# Mutating a nanobody against the sulfur reduction protein DsrE

The target was the sulfur reduction protein DsrE from Pseudomonadota, and the binder was a nanobody (VHH). Binding was never measured, and every structure and outcome here came from a predictive model.

Target sequence: MSKLAVVLLSDMKESVKVEMAMRFALVAQQEKLLDDLRFYFFGPGVRVPGQILESGSELEKVLQQLLNSGMTTVACVYNARQMGEAEHLQKAEIEARAIGPELTRLVADGYQVMTF

Starting nanobody: QVQLVESGGGLVQPGGSLRLSCAASGFTISDARMGWYRQAPGKQRELVARFRTGSTPYYADSVKGRFTISGDNAKNTVYLQMNSLKPEDTAVYYCNALVFRDTEDGLSVEYWGQGTQVTVSS

In silico complex, binder last:
């Protein structure tokens, strides 16, 4: 049983990490080797949807592929409010909730965690 | 209390049609992004279709042109019309709602129905 949580901690100041997190998650889904795969925007990573969609970044297509992939995709609501990103996340239709306790439960349930 | 109740699943021959319904309560479907997912045994759940009232629906490539998602705001119900069904469409189909909220514990919250079985067999 192989279960993975991809956690994006970087924002667009580290755009290569952002790109790799999203593209890796999409490739991992297409390989169909995992029993579950989840994507989290955490810490500074909660800025990414707003940064991509407002700037017209070339990563907009990759973000839309991720959001349309059916993968569980969640942003930390507390970081989003702290950083003023709540409206961007709502406009992007990204679920926002508390992530810290959830990640702890996933690790207890045998998820591997990869951070970018 | 949010609830999503699917219906309309069943057994159908290849090439046949089914219409799934998802009756929503505890929120208004126009305040949510509504969707259908499916899960075959031993496989990951996958997105089939979704829409938000007033927006162009999204469809997975595997169902484009065959499936149609729609909503009836008066009945607070979302539908999935499934035409030209194939054996690979066999799965449990789940209604999903991303309900837009602004509460201390969450901004947008996702809810799932219990699922309805669709079996396409020759």
């Amino acid at each position: 049983m192989s279960k993975l949580a991809v956690v994006l901690l970087s924002d667009m100041k580290e755009s290569v990490k952002v790109e790799m997190a999203m593209r890796f998650a999409l490739v991992a889904q297409q390989e169909k080797l995992l029993d579950d795969l989840r994507f989290y925007f955490f810490g500074p990573g909660v800025r990414v949807p707003g940064q991509i969609l407002e700037s017209g970044s070339e990563l907009e297509k990759v973000l839309q592929q991720l959001l349309n992939s059916g993968m569980t995709t969640v942003a930390c609501v507390y970081n989003a409010r702290q950083m003023g990103e709540a409206e961007h996340l709502q406009k992007a239709e990204i679920e926002a909730r508390a992530i810290g306790p959830e990640l702890t439960r996933l690790v207890a349930d045998g998820y591997q965690v990869m951070t970018f | 209390q949010v609830q999503l109740v699917e219906s309309g699943g069943g057994l159908v021959q290849p090439g046949g049609s089914l219409r799934l319904s998802c009756a929503a309560s505890g929120f208004t479907i126009s305040d949510a992004r509504m969707g259908w997912y499916r899960q075959a045994p031993g496989k990951q759940r996958e997105l089939v279709a979704r829409f938000r009232t007033g927006s162009t629906p999204y469809y997975a490539d595997s169902v484009k042109g065959r499936f149609t998602i729609s909503g009836d705001n008066a009945k607070n119900t979302v539908y999935l019309q499934m035409n030209s069904l194939k054996p690979e469409d066999t799965a449990v189909y789940y209604c999903n709602a991303l309900v837009f909220r602004d509460t201390e514990d969450g901004l947008s919250v996702e809810y799932w129905g219990q699922g309805t079985q669709v079996t396409v067999s020759s």

Residues are numbered sequentially along each chain, not by an antibody scheme. The starting design sat along a target loop containing E93, E95 and A96. Nanobody R33 (CDR1) and R52 (CDR2) formed salt bridges with target E93, while L98 and F100 (CDR3) lay against it. Further along CDR3, L107, S108 and E110 made backbone hydrogen bonds to this loop, and D102 paired with R81 on a target helix. Nearby, nanobody L47, R50 and Y58 gathered around target N68, and Y37 rested on target G70.

## 1. L98F/S108G

In CDR3, L98 lay against target E93 and E95, and S108 shared a backbone hydrogen bond with target A96. The variant ranked far lower than the starting design, and the model could not place it reliably. Phenylalanine may have crowded the target loop, or glycine may have loosened CDR3.

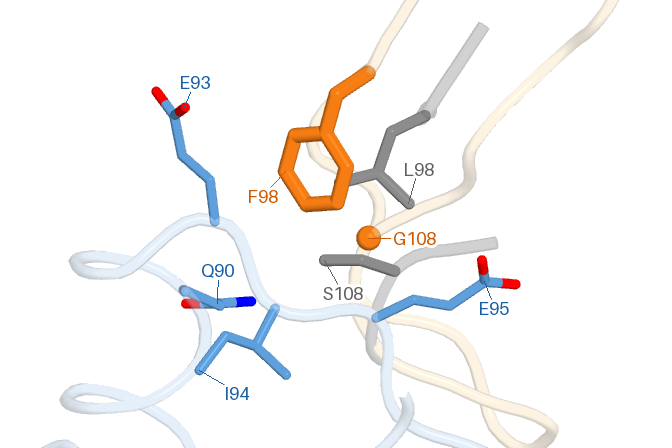
L98F/S108G near target Q90, E93, I94 and E95, with old side chains in gray, new ones in orange and target residues in blue. Here and below, any dashes link polar atoms that lie close in one sampled model; the text follows the consensus of the predictions, so the two can differ.

## 2. R33P/L107F

R33 held target E93 through a salt bridge and a hydrogen bond to its backbone, while L107 touched target V77, A86 and A96. The pair was predicted to be deleterious. No dependable pose emerged. Proline can make neither of arginine's polar interactions, though the larger ring at 107 could also have contributed.

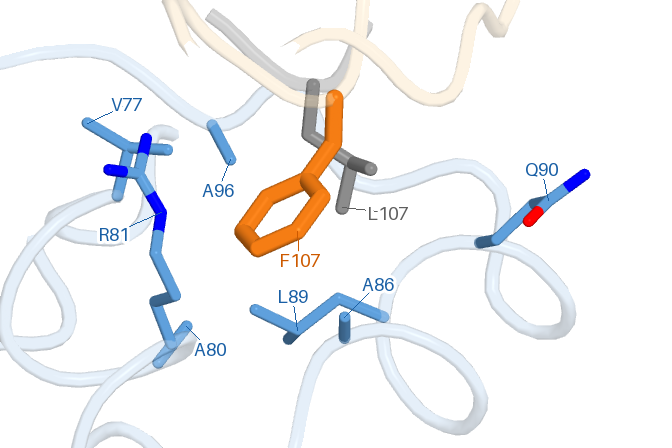
L107F among target V77, A80, R81, A86, L89, Q90 and A96.

## 3. F100Y/D105Y

F100 rested on target E93, and D105 only grazed target R97 and A98. By the model, this variant was much less likely to bind. Its position on the target was uncertain, so no contacts could show whether the added hydroxyl at 100 or the swap of an acid for a ring at 105 mattered more.

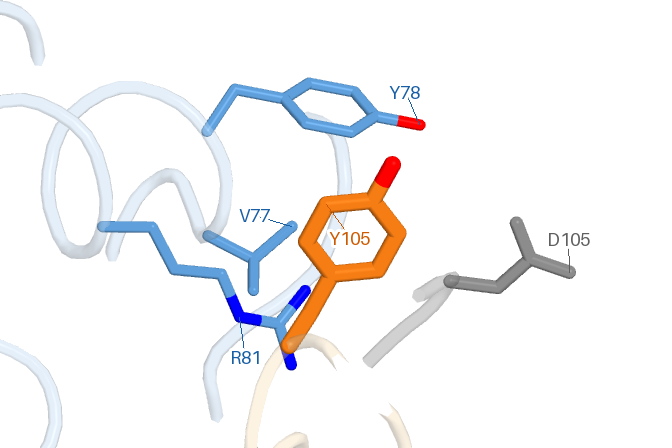
D105Y laid onto the earlier design's pose, near target V77, Y78 and R81.

## 4. L107F/S108E

Both L107 and S108 were hydrogen-bonded, backbone to backbone, with target A96. Changing them together was predicted to be very harmful, and left the binding mode unresolved. Larger side chains may have disturbed that pairing, and glutamate would have brought negative charge toward an already acidic loop.

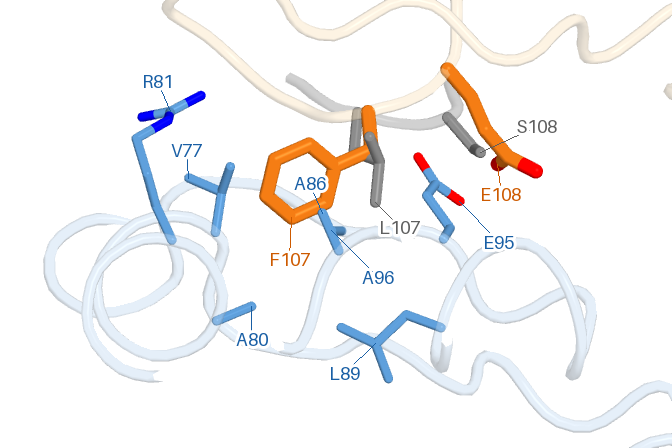
L107F/S108E with target V77, A80, R81, A86, L89, E95 and A96.

## 5. R33Y/S108N

These mutations replaced R33, a salt-bridge partner of target E93, and S108, which lay along target A96. A large reduction in affinity was expected. The model found no convincing placement; the lost positive charge and the bulkier residue at 108 were both plausible causes. The starting design remained the current lead.

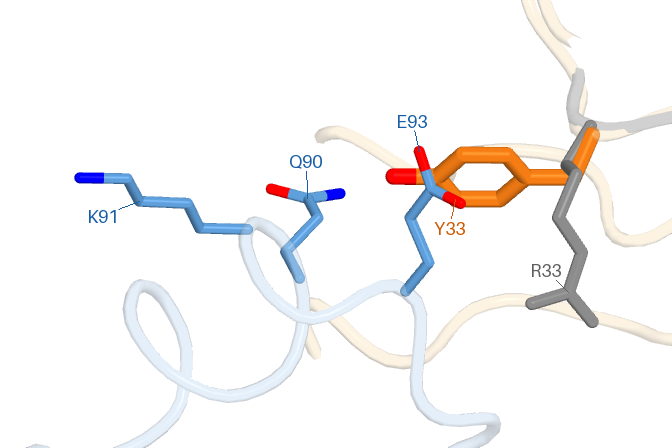
R33Y superimposed on the earlier design's pose, beside target Q90, K91 and E93.

## 6. R101F

R101, in CDR3, made only glancing contact with target Q90. The variant ranked higher and became the current lead.

F101 had no persistent contact with the target, but its neighbors shifted. D105 took over the salt bridge to target R81 from D102, and T103 lost its hydrogen bond to that arginine. L107 left target A86 and met R97, while S108 gained a hydrogen bond to the backbone of target I94. The benefit therefore seemed indirect, perhaps arising from a change in the shape of CDR3.

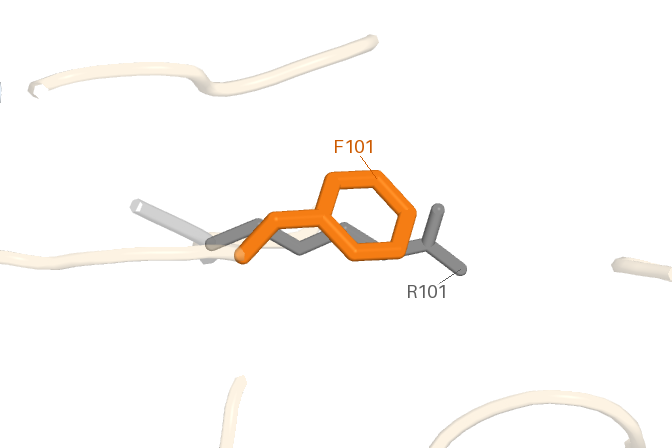
R101F, with no target residue close enough to be drawn.

## 7. F100D/D102N/T103D

In the current lead, F100 covered target Q90 and E93, whereas D102 and T103 just brushed Q90. The triple mutation was predicted to be harmful.

D100 kept only a faint contact with target Q90, and N102 and D103 made no lasting ones. Framework Q44 reached target Q29, but the R33 and S108 hydrogen bonds to the backbones of target E93 and I94, respectively, were lost, as was the L107 contact with target R97. Replacing a ring with an acid beside E93 was a likely contributor.

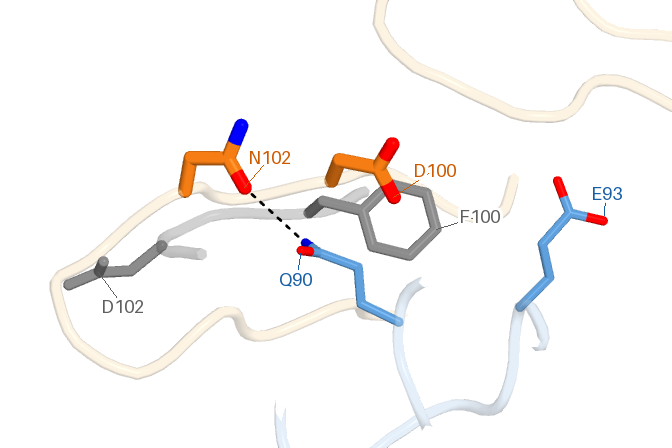
F100D and D102N near target Q90 and E93.

## 8. L107D

L107 now leaned against target R97. With aspartate there, the nanobody ranked far lower and could not be docked with confidence. An acid might seem a good match for arginine, but in this sequence background it apparently did not make up for leucine's nonpolar contact.

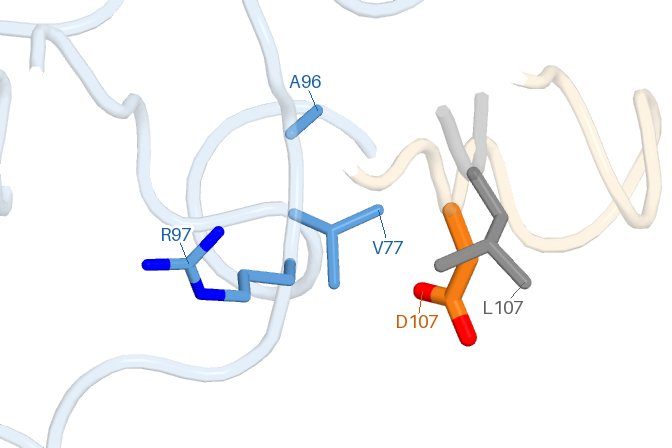
L107D beside target V77, A96 and R97.

## 9. S108F

S108 donated hydrogen bonds to the target backbone at I94 and A96. This single mutation was predicted to be strongly deleterious, and no reliable complex was obtained. Phenylalanine lacks serine's hydroxyl and is much larger, so it probably could not sit as closely against the target loop.

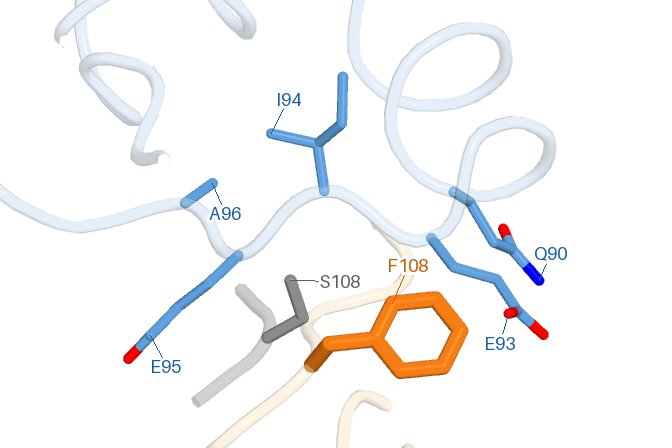
S108F alongside target Q90, E93, I94, E95 and A96.

## 10. R50K/L107D/V109R

R50 was hydrogen-bonded to target N68, L107 lay against target R97, and V109 scarcely reached target E95. The combination was expected to enhance affinity, and it became the current lead, with R101F retained.

K50 kept the bond to target N68 and added a salt bridge to E93. R109 paired with target E95, although it also approached the like-charged R97. D107 only skimmed target V77 and A96, and the R33 and S108 hydrogen bonds to the backbones of target E93 and I94 disappeared. The new salt bridges may have outweighed these losses, but neither could be credited separately. L107D, so costly alone in the predictions, was accommodated in this company.

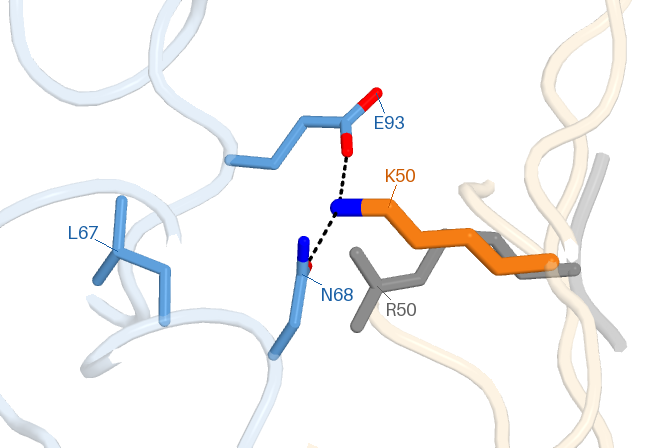
R50K with target L67, N68 and E93.

## 11. F100D

The ring of F100 still lay across target Q90 and E93. Mutating it alone made binding much less likely, by the model, and gave no trustworthy pose. This supported the reading of variant 7: aspartate probably both removed useful surface and repelled target E93.

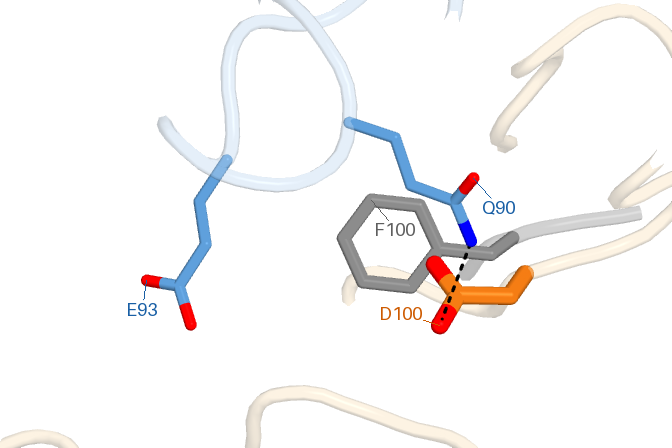
F100D next to target Q90 and E93.

## 12. F100R/S108H

F100 contacted target Q90 and E93, and S108 was hydrogen-bonded to the backbone of target A96. The variant fell far below the current lead in rank, with no settled placement. Arginine could in principle have paired with target E93, but any such gain may have been outweighed by losing the ring at 100 or adding one at 108.

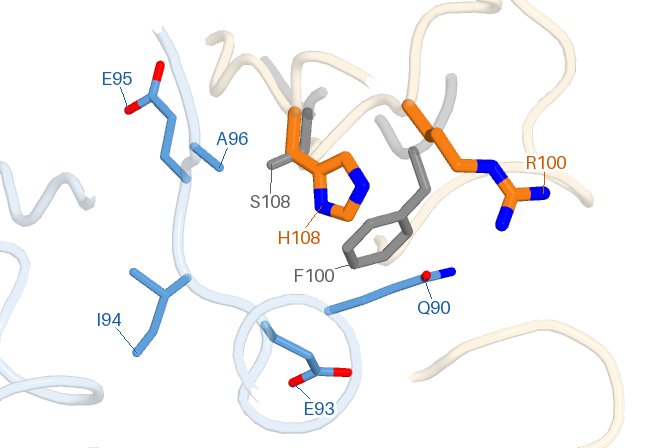
F100R/S108H near target Q90, E93, I94, E95 and A96.

## 13. Y58Q/G106L

Y58, in CDR2, rested against target N68, while G106, in CDR3, lightly touched target V77 and A96. Together the mutations were expected to reduce affinity sharply. L106 settled against target A86 and Q90, but Q58 had no consistent contact. Losing the aromatic face beside target N68 may have cost more than the leucine added.

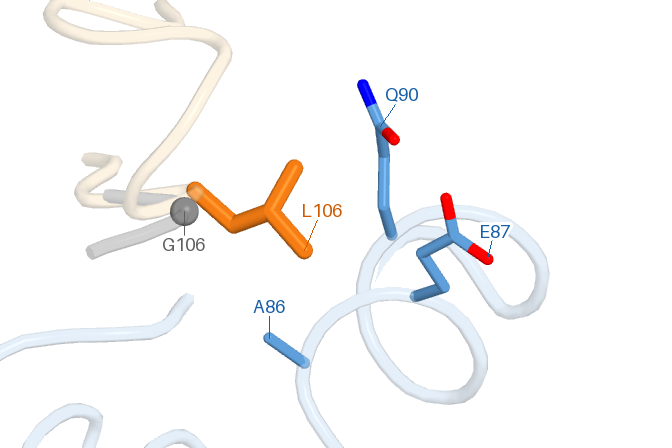
G106L near target A86, E87 and Q90.

## 14. G106L

Here G106, with its marginal contacts to target V77 and A96, was mutated alone. The change was predicted to be neutral and was not carried forward. L106 again met target A86, so an added contact did not guarantee a better design. The comparison also pointed to Y58Q as the source of the drop in variant 13.

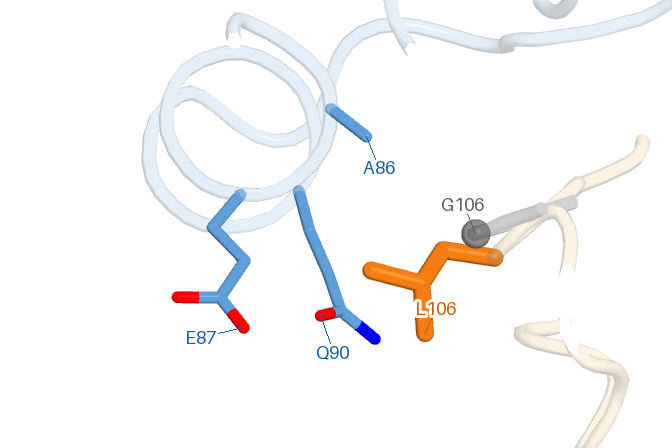
G106L as a single mutation, with target A86, E87 and Q90.

## 15. K50H/S108N/R109K

K50 bridged target N68 and E93, S108 bonded to target A96, and R109 paired with target E95. The model rated these substitutions as very harmful and could not position the nanobody convincingly. Histidine is shorter than lysine and mostly uncharged, so it may have given up the salt bridge, but the other changes could not be excluded.

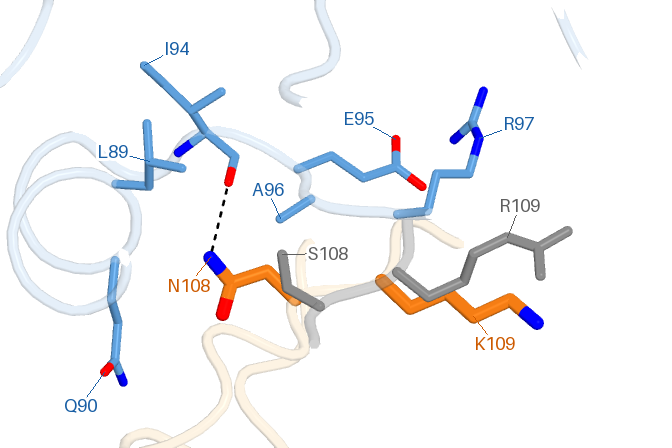
S108N and R109K with target L89, Q90, I94, E95, A96 and R97.

## 16. S55R/F100W

S55, in CDR2, had no regular contact with the target, and F100 lay over target Q90 and E93. The pair was predicted to be beneficial and became the current lead.

W100 covered the same target residues, plausibly more fully with its larger ring system. R55 made no stable contact either. Tryptophan was thus the more direct explanation, although a longer-range effect of the added charge remained possible.

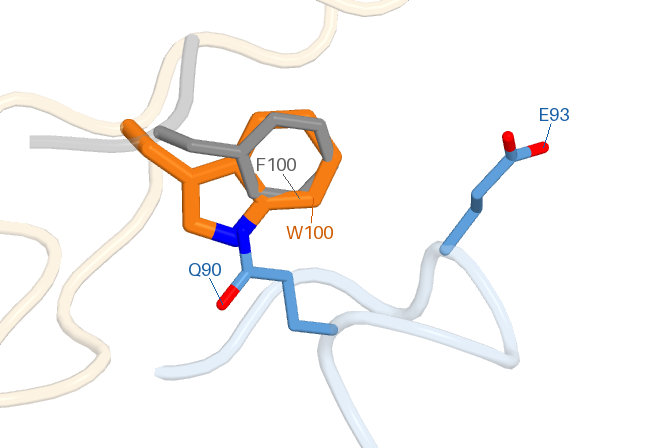
F100W against target Q90 and E93.

## 17. Y58F/R109L

In this lead, Y58 only brushed target N68, and R109 lay against target R97 despite their like charges. The variant ranked much lower and was set aside.

F58 made firmer contact with target N68, while L109 merely grazed target E95 and R97. K50 regained a hydrogen bond to target N68, and D107 paired with target R81. However, framework G42 lost its hydrogen bond to target K32, and Q44 lost contact with target Q29 and Q30. The nanobody may have shifted on the surface, but the contacts did not establish which mutation was responsible.

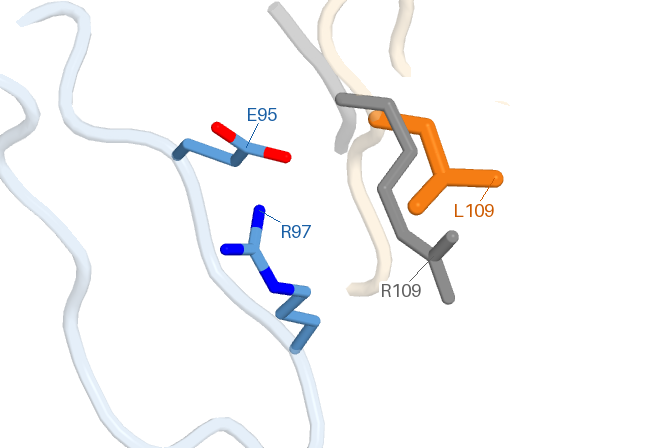
R109L beside target E95 and R97.

## The final design

Variant 16 was the best overall and ranked far higher than the start, with a confidently predicted interface. It carried R50K/S55R/F100W/R101F/L107D/V109R.

Final nanobody: QVQLVESGGGLVQPGGSLRLSCAASGFTISDARMGWYRQAPGKQRELVAKFRTGRTPYYADSVKGRFTISGDNAKNTVYLQMNSLKPEDTAVYYCNALVWFDTEDGDSREYWGQGTQVTVSS

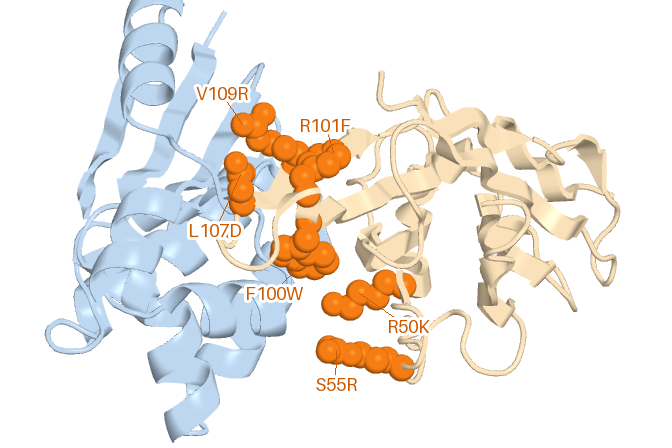
The whole final complex, with the target in pale blue, the nanobody in pale orange and side chains that differ from the start as orange spheres.

## What the predictions favor against DsrE

The modelled interface centered on the target loop from E93 to R97. The predictions favored surrounding target E93 with positive and nonpolar side chains: nanobody K50 and R52 supplied salt bridges, while R33, L98 and W100 lay against it. Position 100 suited a large aromatic residue spanning target Q90 and E93, with tryptophan in the best design.

Further along CDR3, the model preferred serine at 108, bonded to the backbone of target A96. Every variant that replaced it ranked far lower, though only phenylalanine was tested alone. Nanobody E110 held target E95 through a backbone hydrogen bond, D105 paired with target R81, and R109 lay against target R97. Phenylalanine was favored over arginine at 101, apparently through an indirect effect.

The framework extended the interface, with Y37 and W112 on target G70, L47 on target N68, and G42 and Q44 reaching target Q29, Q30 and K32. Keeping tyrosine at 58 was also favored.

The predictions argued against aspartate at 100, bulk at 108 and glutamine at 58. They supported aspartate at 107 only when it came with K50 and R109, so such mutations are best judged in the sequence that will carry them.